The starting design is a nanobody that sits against a largely helical face of its target, a plasmid stabilization protein from unclassified Alphaproteobacteria. Every structure and binding outcome here is a prediction from a modeled interface, not a measurement.

Target: MTVRVFASRLAKAETDEVEAFLEEHSPSAARRFVEAMARAYQLLSEHPDIGTMGDRPGTRRLVVGNYIVSYRRRGDNVEIFAVRDARRRDARF

Starting nanobody: QVQLQESGGGLVQAGDSLRLSCAASGRTFSLFAMGWFRQAPGKEREFVAASGGGTYYADSVKGRFTISRNNAKNTVYLQMNSLKPEDTAVYYCVAATYPTRATITEPDGYDYWGQGTQVTVSS

Numbering runs sequentially along each chain, without an antibody scheme. In the binder's CDR1, R27 rests on target A20, while F29, S30 and F32 gather around target V34. In CDR3, Y98 lies against target T15, V34, M37, A38 and Y41 and hydrogen bonds to E19. Binder T100 meets target Y41, Q42 and S45, and binder R101 and D108 form salt bridges with target E46 and R4, respectively.

The first design makes the changes F32->K + T100->F, and predicted affinity decreases sharply. The nanobody has no reliable placement, so the start remains the running best. A charge beside target V34 or a bulky ring beside Y41 could be responsible.

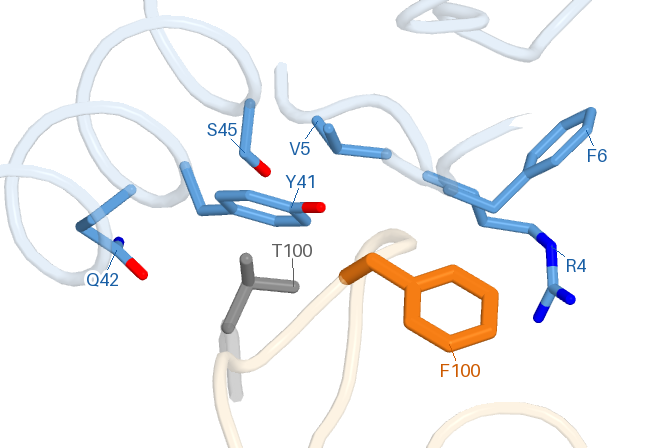
T100->F overlaid on the earlier pose, with the old side chain gray, the new one orange, and target residues including Y41, Q42 and S45 blue. Only one of the repeated predictions is pictured each time, with dashes for its possible hydrogen bonds; a bond that most other predictions lack is treated as absent in the text.

With F32->N, predicted affinity increases. Phenylalanine lay against target V34, E35 and A38, whereas asparagine only grazes V34 and A38, and binder T103 gains contact with target F6. The smaller residue may let the loops settle more comfortably. This becomes the running best.

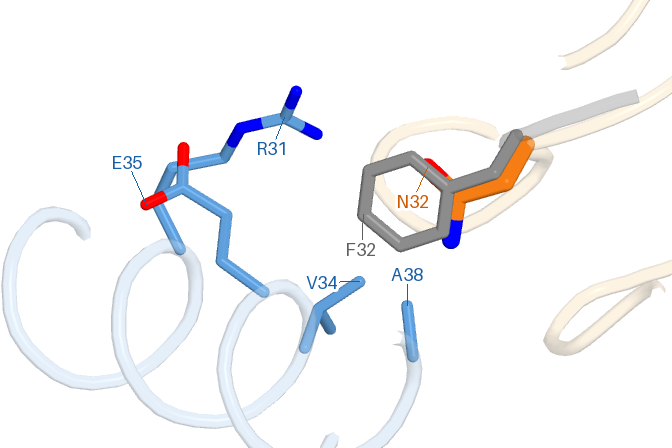
F32->N beside target R31, V34, E35 and A38.

Next comes Y98->P + A102->I, for which predicted affinity decreases steeply. No dependable pose emerges. Proline cannot supply tyrosine's broad ring or its hydrogen bond to target E19, though the larger isoleucine near target R4 may also matter.

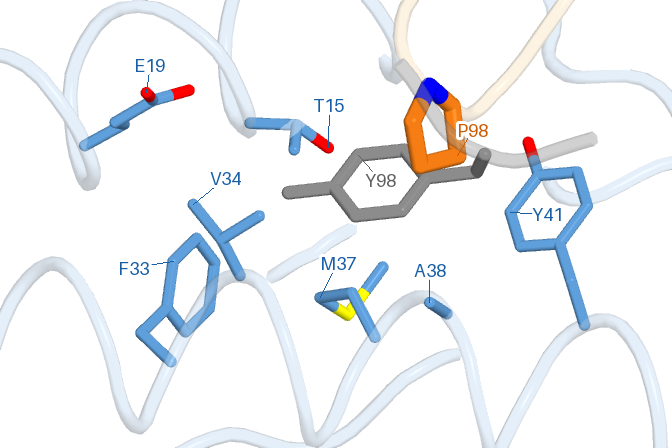
Y98->P overlaid on the earlier pose, near target T15, E19, M37 and Y41.

Predicted affinity increases with F29->L + A96->V. Leucine keeps the ring's contacts with target E19, E23, A30 and V34 and adds R31. Binder position 96 has no lasting target contact before or after, so any effect there is probably indirect. Binder T100 and E106 lose their packing against target Q42 and R4, respectively. Neither change can be credited alone, and both carry forward.

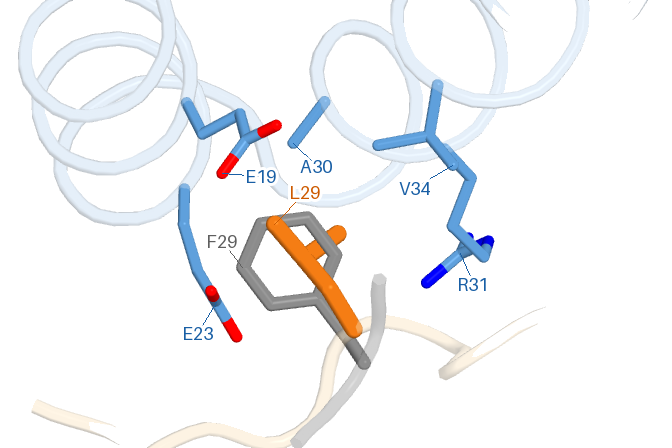
F29->L among target E19, E23, A30, R31 and V34.

T100->V + A102->G brings a large decrease in predicted affinity. Valine, lacking threonine's hydroxyl, keeps target Y41 but loses S45. Glycine gives up target R4 and merely brushes T2. Lost polarity, a floppier loop or both could explain it.

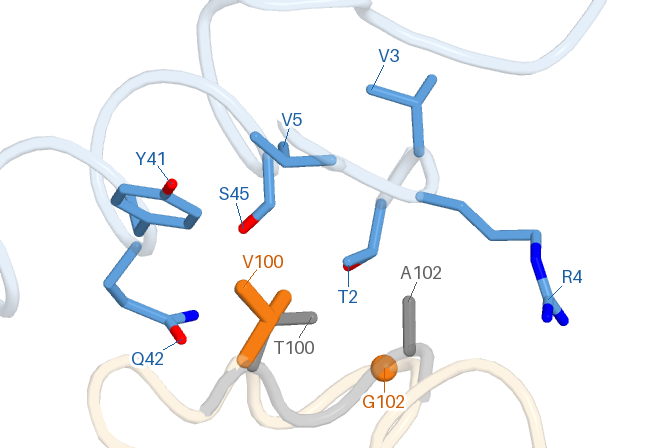
T100->V + A102->G with target T2, R4, Y41 and S45.

For N32->D alone, predicted affinity decreases greatly. Asparagine's faint contact with target V34 and A38 shrinks to A38, which hardly explains so large an effect. The side chains are similar in size, so the likelier cause is negative charge near a helix that already carries target E35.

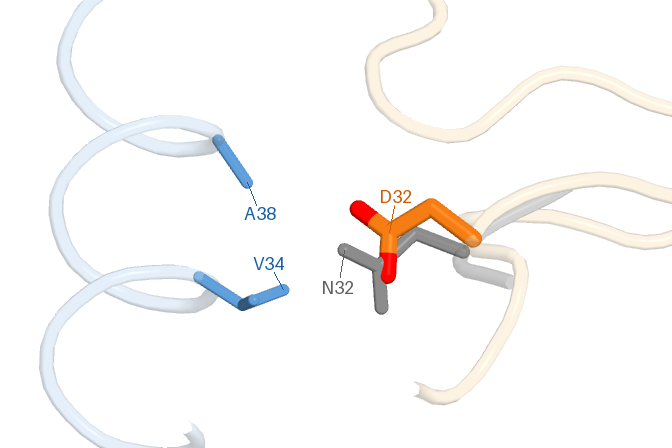
N32->D beside target V34 and A38.

Under Y98->L + D111->Y, predicted affinity decreases sharply. The binder's position becomes uncertain. Leucine removes the ring and hydroxyl that engaged the target helices, while the other change removes an acid that lay against target K12. Either loss could contribute.

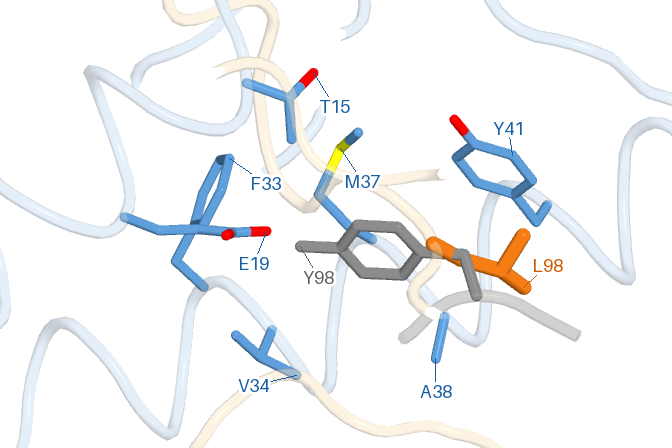
Y98->L overlaid on the earlier pose, near target E19, V34, M37 and Y41.

The change L29->A decreases predicted affinity. Leucine touched target E19, E23, A30, R31 and V34, but alanine holds no steady contact. Binder R27 also loses its salt bridge to target E19, and binder A102 leaves target R4. Position 29 seems to need enough length to reach the helices.

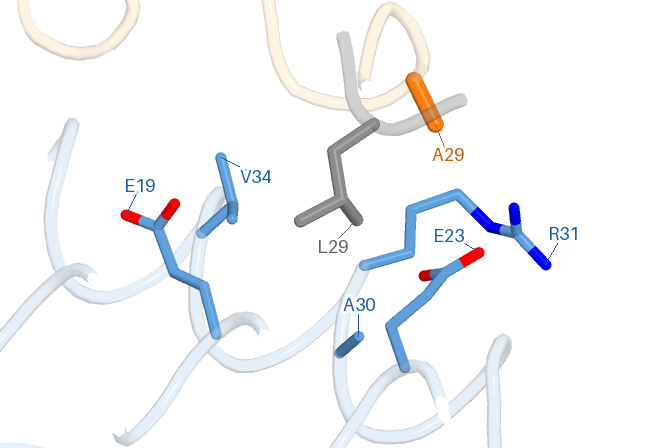
L29->A facing target E19, E23, A30, R31 and V34.

With R27->H + Y98->F, predicted affinity decreases heavily. There is no trustworthy pose to inspect, but both old residues engaged target E19, arginine through a salt bridge and tyrosine through a hydrogen bond. Mostly neutral histidine and hydroxyl-free phenylalanine plausibly leave that acid poorly partnered.

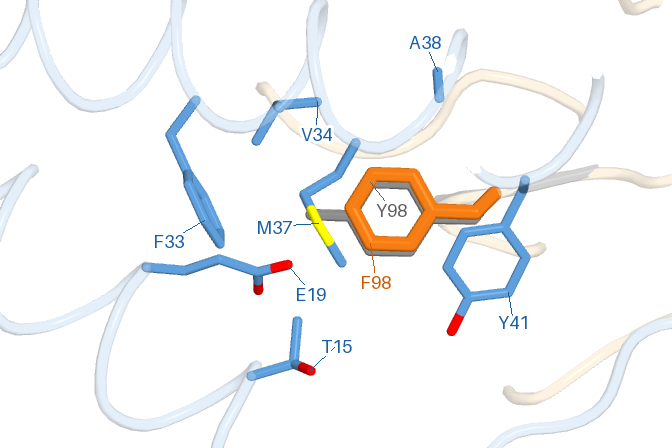
Y98->F overlaid on the earlier pose, near target T15, E19, M37 and Y41.

Pairing Y98->F + D108->E decreases predicted affinity. Phenylalanine preserves tyrosine's packing but not the hydrogen bond to target E19, and glutamate touches target F6 as aspartate did. Binder T100 regains target Q42, but binder R27, L29 and A102 lose their respective links to target E19, V34 and R4. The missing hydroxyl is the natural suspect, although this design does not isolate it.

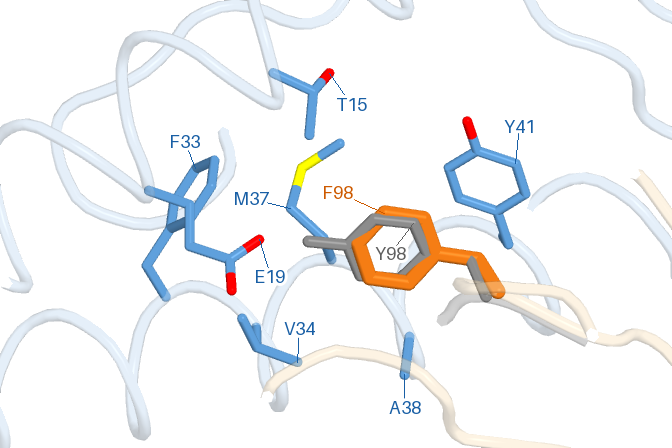
Y98->F among target T15, E19, V34, M37, A38 and Y41.

For T97->N + A102->N, predicted affinity increases. Where alanine leaned on target R4, N102 hydrogen bonds to target T2 and the backbone of V3. An amide suits such a loop, where backbone groups can be free to pair. Binder position 97 stays marginal, trading light contact with target E19 and V34 for K12.

Elsewhere, binder R27 gains a hydrogen bond to the target's D16 backbone and binder S30 gains one to target E19. Binder L29 loses target A30, and binder E106 loses a salt bridge to target R4. N102 looks the likelier contributor, but the changes arrive together, and both join the running best.

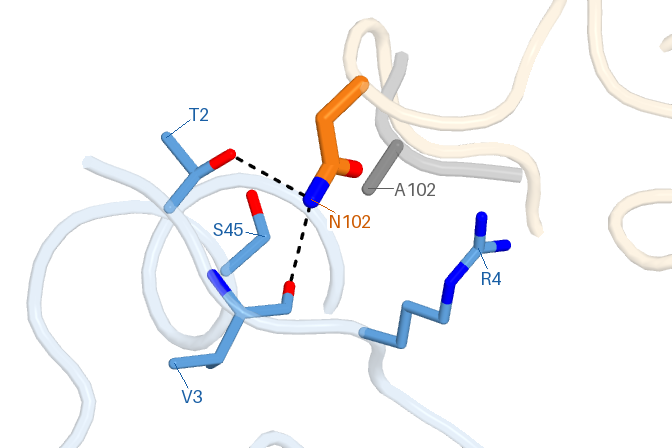
A102->N beside target T2, V3, R4 and S45.

L29->R + Y98->V decreases predicted affinity by a wide margin. The pose shifts, with arginine leaving leucine's patch for target P27. Valine touches target T15, E19 and M37 but loses V34, A38, Y41 and the hydrogen bond. New contacts, such as binder P99 against target A38, apparently do not compensate.

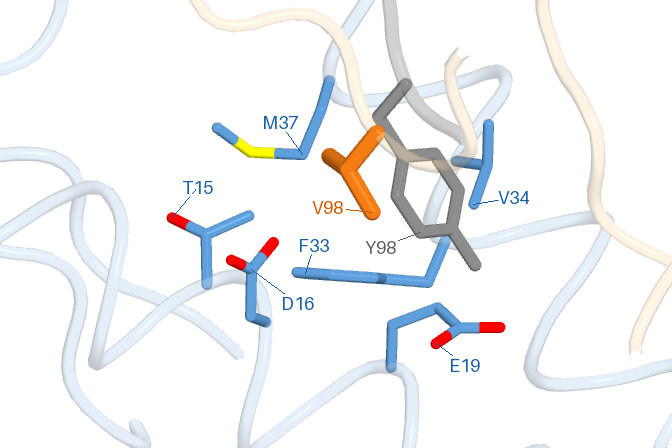
Y98->V with the old binder overlaid on the new pose, near target T15, E19 and M37.

Predicted affinity decreases steeply with L29->K + D108->W. Lysine only skims target E23, where leucine packed against E19, E23 and V34. Tryptophan rests on target R4 but cannot keep aspartate's salt bridge. The effects are entangled, yet nearby acids evidently do not guarantee lysine a partner.

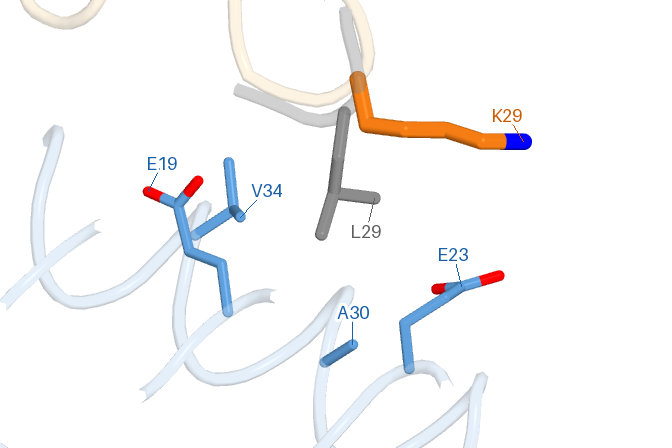
L29->K near target E19, E23, A30 and V34.

On its own, Y98->F produces a large decrease in predicted affinity. The hydrogen bond to target E19 disappears and the pose moves, so the ring keeps target T15, M37 and Y41 but exchanges V34 and A38 for A7. Binder R27 lets go of target D16, and binder L29 of target E23. Only a hydroxyl has been removed, which suggests that it helps hold both loops in register.

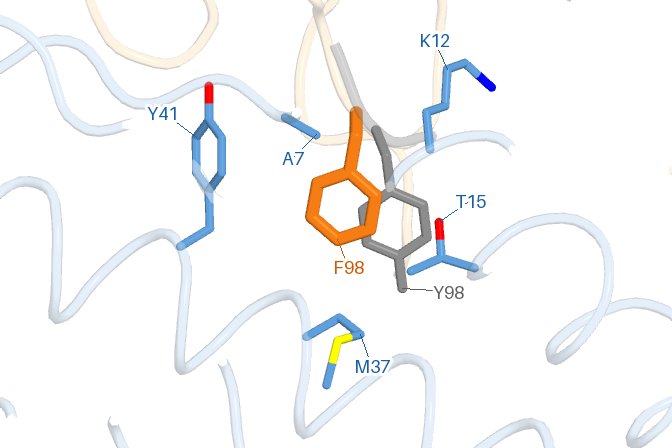
Y98->F with the old binder overlaid on the new pose, near target A7, T15, M37 and Y41.

With Y98->D, predicted affinity decreases drastically. No convincing placement is found. Aspartate would put a short, charged group against target V34, M37 and A38, and would probably repel the E19 that tyrosine bonded.

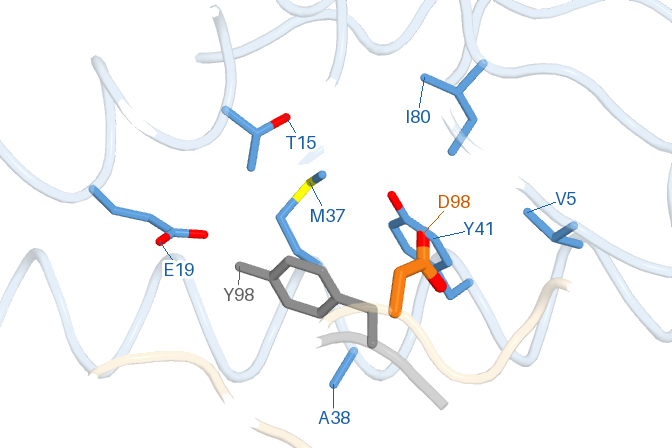
Y98->D overlaid on the earlier pose, near target T15, E19, M37 and Y41.

The changes S30->G + E106->P greatly decrease predicted affinity. The pose is left unresolved. Glycine removes a side chain from a residue that bonded target E19 and touched V34. Binder E106 had no stable target contact, but proline could reshape CDR3, so the cause remains open.

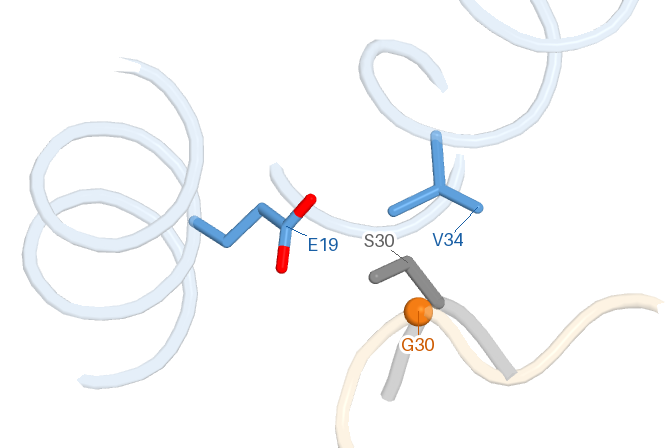
S30->G overlaid on the earlier pose, beside target E19 and V34.

The best design overall carries F29->L + F32->N + A96->V + T97->N + A102->N. Its predicted affinity increases greatly over the start, and its interface is modeled with confidence.

Final nanobody: QVQLQESGGGLVQAGDSLRLSCAASGRTLSLNAMGWFRQAPGKEREFVAASGGGTYYADSVKGRFTISRNNAKNTVYLQMNSLKPEDTAVYYCVAVNYPTRNTITEPDGYDYWGQGTQVTVSS

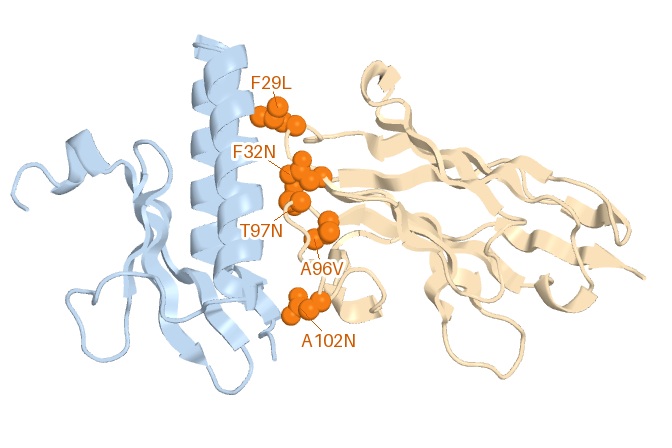
The whole final complex, with the target pale blue, the binder pale orange and side chains that differ from the start as orange spheres.

The predictions favor a binder built around tyrosine at 98, with its ring on the target's T15, V34, M37, A38 and Y41 and its hydroxyl on E19. Every design that replaces it has lower predicted affinity. In CDR1, they favor R27 and S30 as further partners for target E19, a medium hydrophobic residue such as leucine at 29, and neutral asparagine at 32.

In CDR3, the favored design has a small polar threonine at 100 against target Y41, Q42 and S45, and an amide at 102 bonding target T2 and V3. Binder R101 and D108 supply opposite charges for target E46 and R4. The predictions argue against an acid at 32 and a side chain as short as alanine at 29. More tentatively, since these appear only in paired changes, they disfavor positive charge at 29 or 32, hydrophobic replacements at 100, and new glycines or prolines in the binding loops.